Client: The target is a bacterial nuclear transport factor 2 family protein.

Target sequence: MKTFRLKDWAFVSITALLLSLCTLPTTAQELDAYWDELSRTVDAGDFEGYKVLYHADAVMVNEISESTYPIGAAFAGWKAGFDDTKAGDMDAEVTFRFSNRFIDDTTAFETGIFRYVAHPVGEEPSVSLIHFDALTIKQDGSWVMMMERQISIATQQEWDALDK

Starting minibinder: MSKKKLSIDVSQVKFEGKNYVAFVVRMKGKPTFHIFDSNGDRVNIDDDATPEARALLEEVKKVFGF

Co-folded model of the target and the binder:
């Protein structure tokens, strides 16, 4: 008596497992994970984790203040908010919506709006909506921001439009 | 009246068989260039730049129309 036809089920199971093992994230999925990690560090008050998401030589381009400066100057200004969040004295969050994403294996240029909420305990929250773009590069297998441009204040309607 | 105070352009640049990422920030018409190699390292284009880095900067300027 010979073997029965359950091998077709085993082949399907093995194929599904192999496909799962062979499914590496796309570059777009890697960048989604990058932005999720940035959001996590803000929510957690993880300043050291936040700083490593930027290239050491990153450039801030702030069209609202009409200035450019090295990222270290921006870190000095942001530190207090991260410290307050980590201490539990403030809730903070940032979320991103994109209008254009030009992505290749090692470089991405992405345009959208970020929404930043700061909510000190016992106070009213503040909400900022900012048009931005970002240049990220893959350095040693990790994505890091090389340039962040804050362009202008966005409206709630512009933010809502990007969820489509 | 037009009030173009600040702008940025980004490009990938191939030079002598190597790939670079470059951007230029124009503030009040004055450009500042930034160039990064395929490892993500900043290319030194200051006064003490190598002859190769200076040649790369000239190519980057042409790419951005300078």
């Amino acid at each position: 008596m010979k073997t029965f036809r359950l091998k077709d089920w085993a082949f399907v199971s093995i194929t599904a497992l192999l496909l799962s093992l062979c499914t590496l994230p796309t570059t777009a999925q890697e960048l989604d994970a990058y932005w999720d990690e940035l959001s996590r560090t803000v929510d957690a008050g993880d300043f050291e984790g936040y700083k490593v998401l930027y290239h050491a030589d990153a450039v801030m381009v702030n069209e609202i203040s009409e200035s450019t400066y090295p990222i270290g100057a921006a870190f000095a200004g942001w530190k207090a908010g991260f410290d307050d969040t980590k201490a539990g004295d403030m809730d903070a969050e940032v979320t991103f919506r994109f209008s254009n994403r030009f992505i290749d294996d090692t470089t991405a240029f992405e345009t959208g709006i970020f929404r930043y909420v700061a909510h000190p305990v016992g106070e009213e929250p503040s909400v900022s909506l900012i048009h931005f773009d970002a240049l990220t590069i893959k350095q040693d297998g990790s994505w890091v921001m090389m340039m962040e441009r804050q362009i202008s204040i966005a409206t709630q309607q512009e933010w809502d439009a990007l969820d489509k | 009246m037009s009030k173009k105070k600040l702008s940025i352009d980004v490009s990938q640049v191939k030079f002598e068989g190597k790939n670079y990422v470059a951007f230029v920030v124009r503030m009040k018409g004055k450009p500042t260039f930034h160039i990064f190699d395929s490892n993500g390292d900043r290319v030194n284009i200051d006064d003490d730049a190598t002859p190769e880095a200076r040649a790369l900067l000239e190519e980057v300027k042409k790419v951005f129309g300078f």

Consultant: All structures and binding effects discussed here are computed predictions, not measurements.

Client: The starting design is our baseline. Binder Q12 hydrogen-bonds to target D104. Is Q12->N a downgrade?

Consultant: Yes, a predicted downgrade. No reliable binding pose emerges. The shorter amide may fail to reach D104.

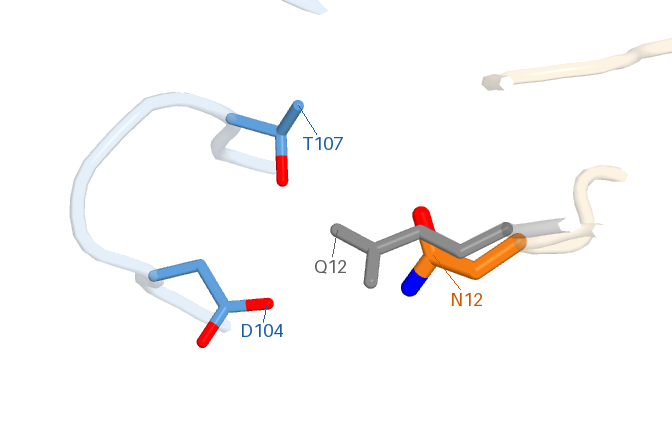
Q12->N beside target D104 and T107, with the old side chain gray, the new one orange and target residues blue. Throughout, dashed lines are the polar contacts of just the one model drawn; the text goes by what most predictions agree on, which may be fewer bonds.

Client: Binder F36 rests against target M146. How does F36->D affect the favourability of binding?

Consultant: It goes down in the prediction, and the binder's placement becomes uncertain. Aspartate probably pays to shed water where the ring offers nonpolar contact.

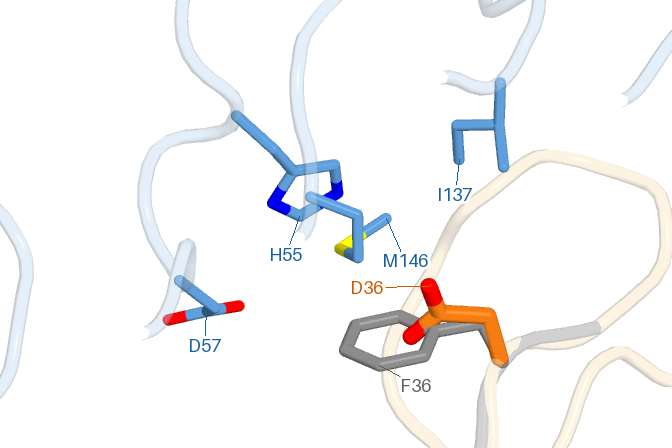
F36->D overlaid on the baseline pose, with target H55, D57, I137 and M146.

Client: Binder F23 contacts target V59, L135 and M147, and the binder's G40 backbone hydrogen-bonds to target H55. Does F23->I + G40->I retain less affinity than the baseline?

Consultant: Yes, it is predicted to retain less, with no dependable pose. Losing the ring or crowding the loop could each be responsible.

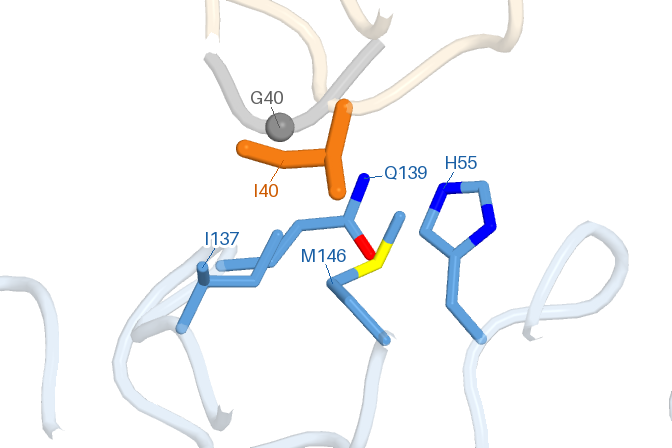
G40->I with target H55, I137, Q139 and M146.

Client: Binder Q12 bonds to target D104, while binder N39 grazes target Q139. Should Q12->Y + N39->F count as a downgrade?

Consultant: No, essentially a lateral move in the model, so the baseline stays. Y12 packs against and hydrogen-bonds to target T107, perhaps offsetting the lost bond. F39 still only grazes Q139.

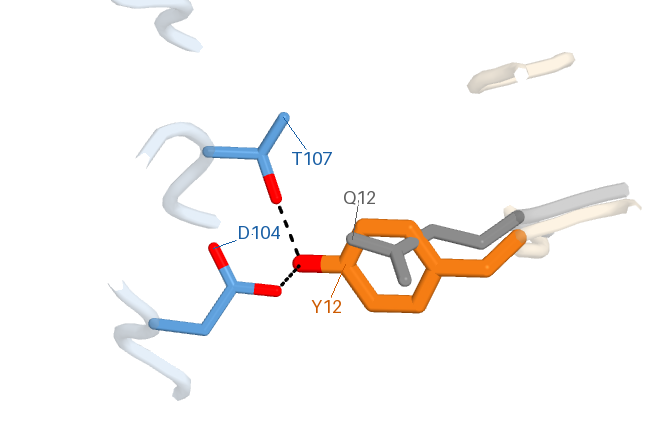
Q12->Y with target D104 and T107.

Client: Binder V25, on the second strand, touches target V61. What does V25->W do to binding?

Consultant: Predicted binding weakens, and the complex is no longer well defined. Tryptophan may be too bulky here.

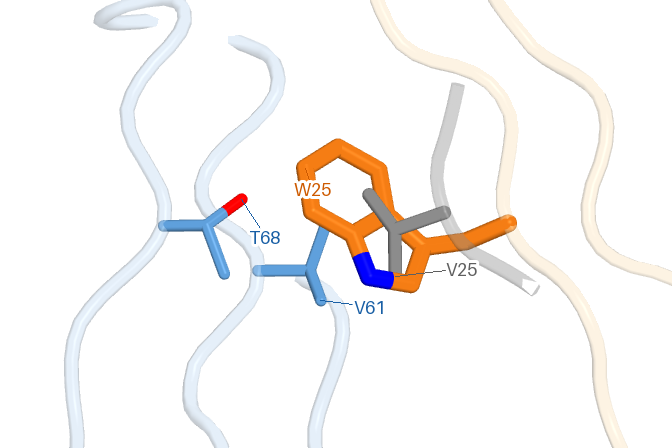
V25->W with target V61 and T68.

Client: Does F23->K, replacing the ring against target V59, L135 and M147, leave less affinity?

Consultant: Yes, less is expected, and no convincing pose appears. Burying a charge among three hydrophobic side chains is probably costly.

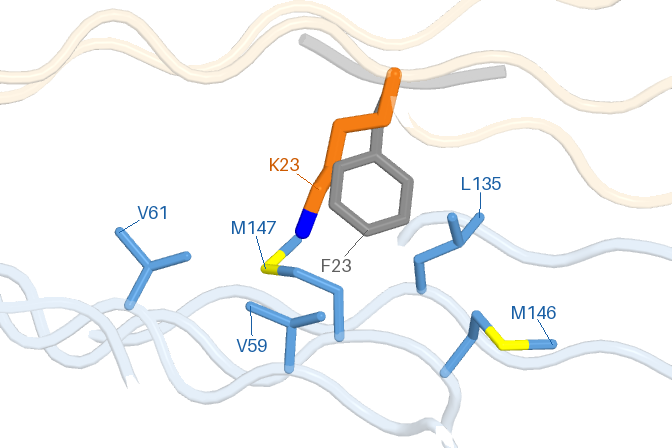
F23->K overlaid on the baseline pose, with target V59, L135 and M147.

Client: Back at the valine facing target V61, is V25->Q a step down?

Consultant: Yes, a computed step down, with the docking unresolved. A flexible polar amide likely makes a poor partner for that nonpolar spot.

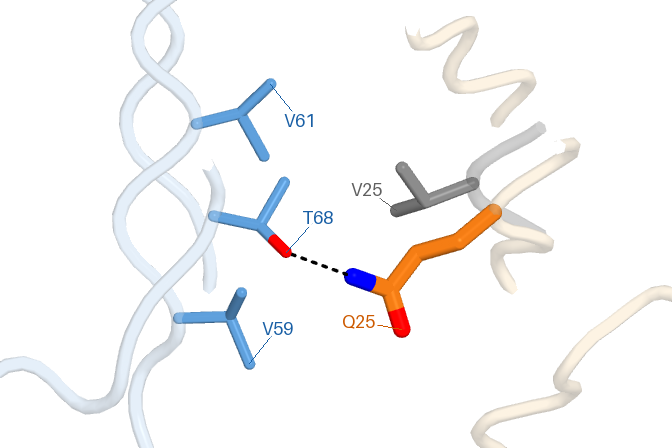
V25->Q with target V59, V61 and T68.

Client: Binder V21, also on the second strand, sits against target T107 and L135. How does binding respond to V21->E?

Consultant: It becomes less favourable in the model, which cannot place the binder reliably. The carboxylate may lose its water beside L135 without compensation.

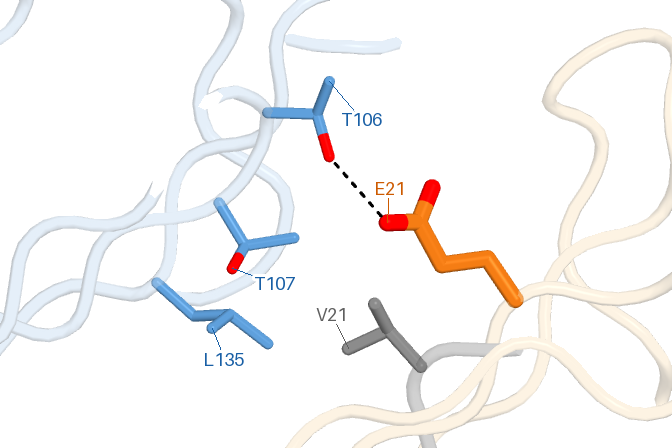
V21->E with target T106, T107 and L135.

Client: V25->M + G40->W alters the binder residues that meet target V61 and H55. Does it retain less affinity?

Consultant: Yes, predicted affinity falls. With no trustworthy pose and both edits made together, neither can be singled out.

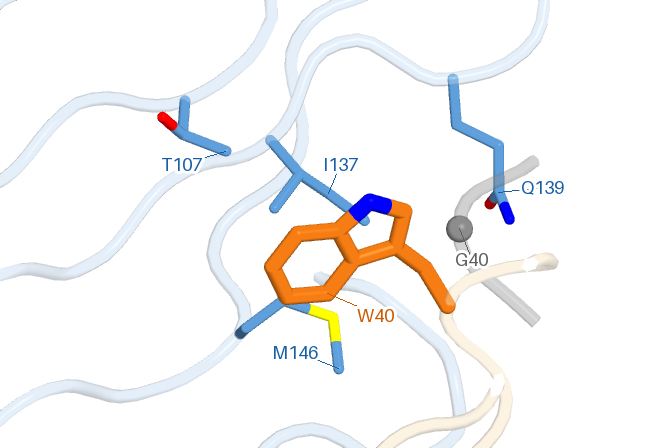
G40->W with target T107, I137, Q139 and M146.

Client: Is G40->K alone, at the loop glycine bonded to target H55, a downgrade?

Consultant: Yes, a modelled downgrade, and the arrangement is uncertain. Glycine takes little room and allows unusual backbone angles, either of which this loop may need.

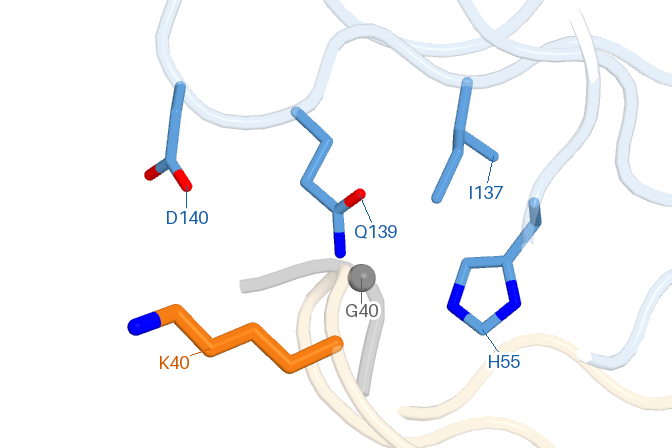
G40->K with target H55, I137, Q139 and D140.

Client: V21->K puts a positive charge where valine meets target T107 and L135. How is binding affected?

Consultant: Its computed favourability drops, with no credible pose. Since both charges fare poorly, the site probably prefers a nonpolar side chain.

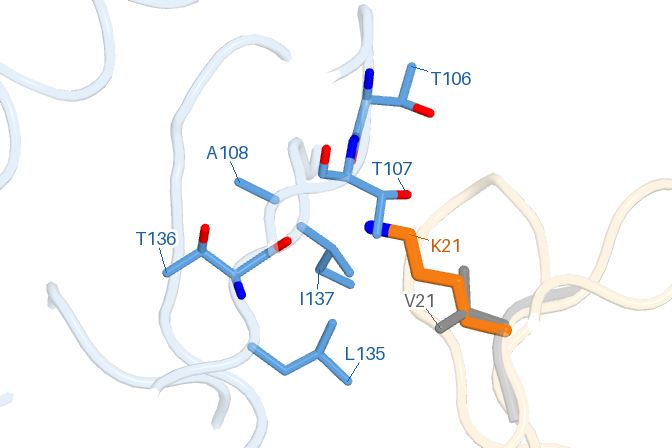
V21->K overlaid on the baseline pose, with target T107, L135 and I137.

Client: Does V25->F, swapping the valine against target V61 for a ring, hold less affinity?

Consultant: Yes, less in the prediction, and its placement is doubtful. Hydrophobicity alone seems insufficient. Valine's compact, strand-favouring shape may matter.

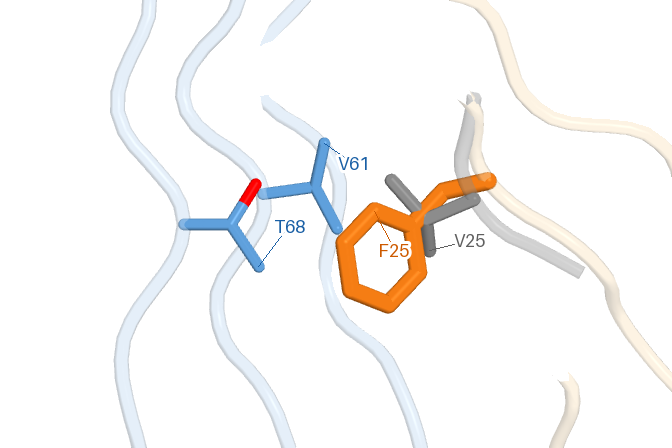
V25->F with target V61 and T68.

Client: Binder L6, on the first strand, contacts target V61, E63 and E66. Is L6->I a downgrade?

Consultant: No, a predicted upgrade, and it becomes the baseline. I6 keeps target E63 and E66 and trades V61 for S67 and T68, while binder M27 loses its packing against S67. Isoleucine branches nearer the backbone, which may steady the strand and fit this stretch better.

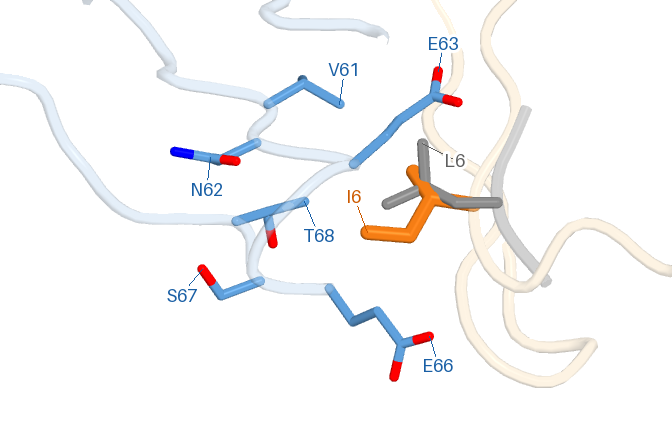
L6->I with target V61, E63, E66, S67 and T68.

Client: Binder F23 covers target V59, L135 and M147, and binder R42 leans on target D57. What does F23->E + R42->N do to this baseline's binding?

Consultant: Predicted favourability falls sharply, leaving no reliable pose. A charge on the hydrophobic patch is a plausible cause, though R42->N may contribute.

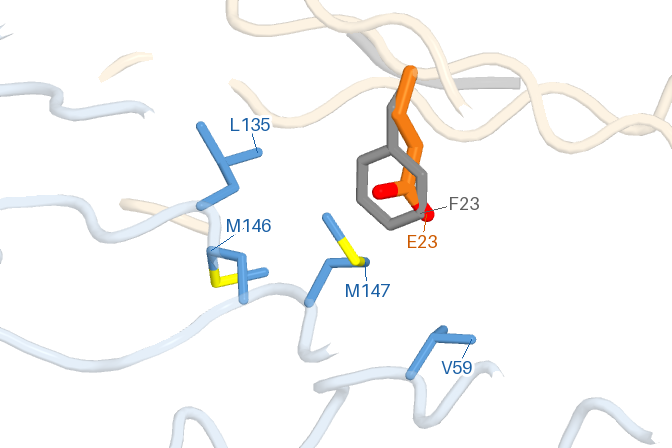
F23->E with target V59, L135, M146 and M147.

Client: Does V21->N, at the valine against target T107 and L135, retain less affinity?

Consultant: Yes, it is expected to retain less. N21 hydrogen-bonds to T107 but loses the packing against both residues. The bond apparently cannot repay that loss.

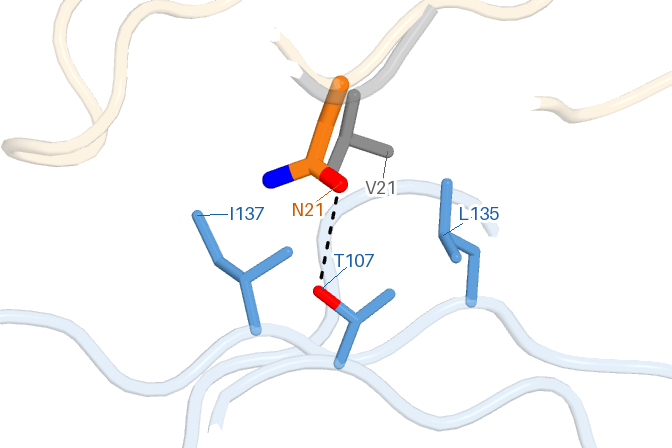
V21->N with target T107, L135 and I137.

Client: Binder I8, on the first strand, now touches target V61, M147 and R149. Is I8->V a step down?

Consultant: No, a step up in the model, and it joins I6 in the baseline. V8 keeps V61 and R149 and gains no partner, so the contacts do not explain the improvement.

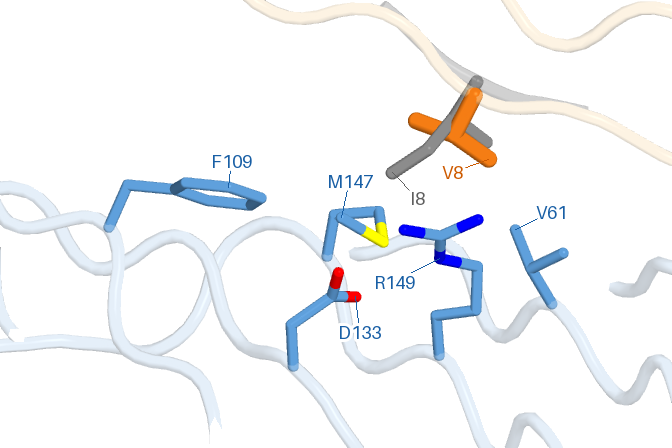
I8->V with target V61, M147 and R149.

Client: Binder M27 only brushes target E66 and T68, while binder H34, on the third strand, contacts target V59. How does M27->H + H34->Y affect binding?

Consultant: Its predicted favourability goes up, and both edits enter the baseline. H27 hydrogen-bonds to the backbone of E66, Y34 keeps the V59 contact, and binder I6 regains packing against T68. The new bond may anchor the strand, but neither edit can take the credit alone.

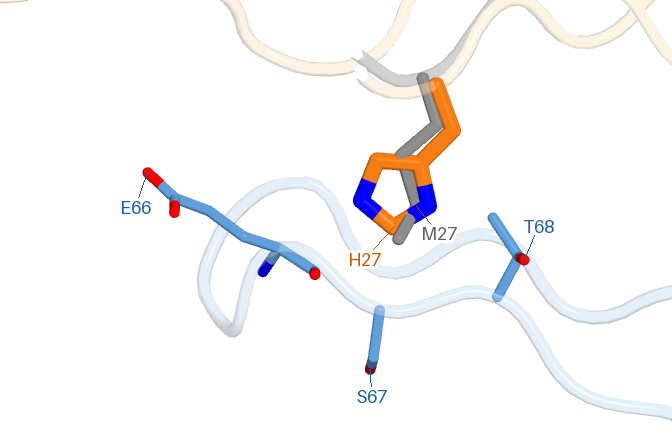
M27->H with target E66, S67 and T68.

Client: Binder H27 makes that bond, and binder F36 lies against target H55 and M146. Does H27->M + F36->Y retain less affinity?

Consultant: Yes, computed affinity is lower, so the baseline stands. M27 only skims target E66, S67 and T68, and binder I6 loses T68. Y36 keeps M146 and exchanges H55 for target I137. The missing hydrogen bond may matter, but so may the added hydroxyl.

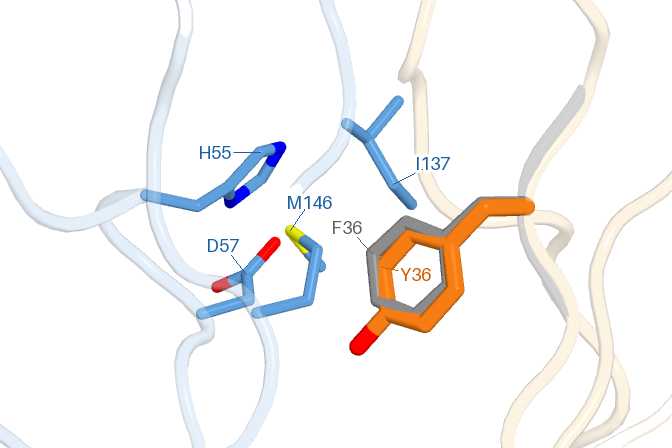
F36->Y with target H55, D57, I137 and M146.

Client: Binder R42, in a loop, rests on target D57. Is R42->K a downgrade?

Consultant: No, essentially a lateral move in the prediction, and R42 stays. Lysine also lies against D57, suggesting that either long, positive side chain suits this acidic neighbour.

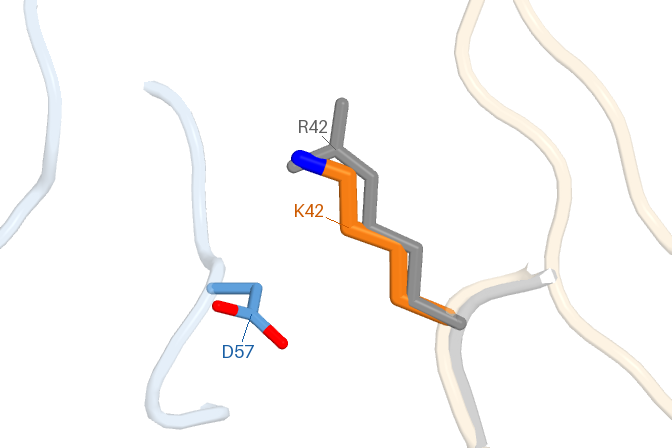
R42->K with target D57.

Client: Which design ranks highest overall?

Consultant: The one carrying L6->I + I8->V + M27->H + H34->Y. Its predicted binding is far better than the start's, and its interface is modelled with confidence.

Final sequence: MSKKKISVDVSQVKFEGKNYVAFVVRHKGKPTFYIFDSNGDRVNIDDDATPEARALLEEVKKVFGF

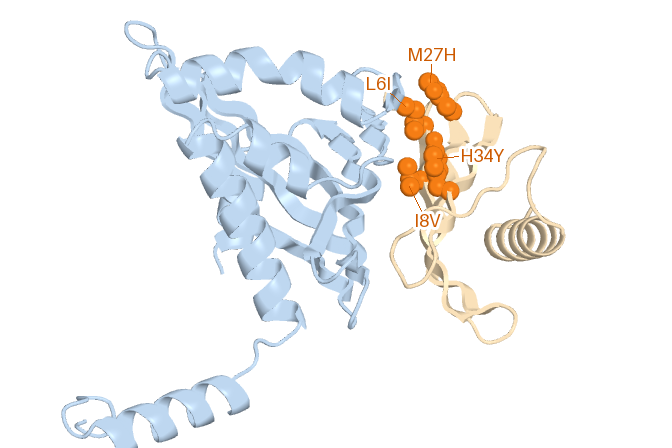
The final complex, with the target pale blue, the binder pale orange and side chains that differ from the start as orange spheres.

Client: What does this target want from a binder?

Consultant: The predictions favour hydrophobic binder strands laid across the target's strands. Binder F23 covers target V59, L135 and M147, flanked by compact valines at binder positions 21 and 25. Aromatic binder residues Y34 and F36 meet target V59 and M146, respectively. On the first strand, isoleucine is preferred at 6 and valine at 8, while the unvaried V10 contacts target F109 and L135.

Around that core, the favoured design has binder Q12 bonded to target D104, binder H27 bonded to the backbone of target E66, glycine at 40, and a positive residue at 42 beside target D57. The support for H27 and Y34 comes only from paired edits.

The predictions argue against charges at binder positions 21 and 23, aspartate at 36, large rings or glutamine at 25, and replacing G40. They also disfavour shortening Q12 to asparagine, or giving up the packing at 21 for a hydrogen bond.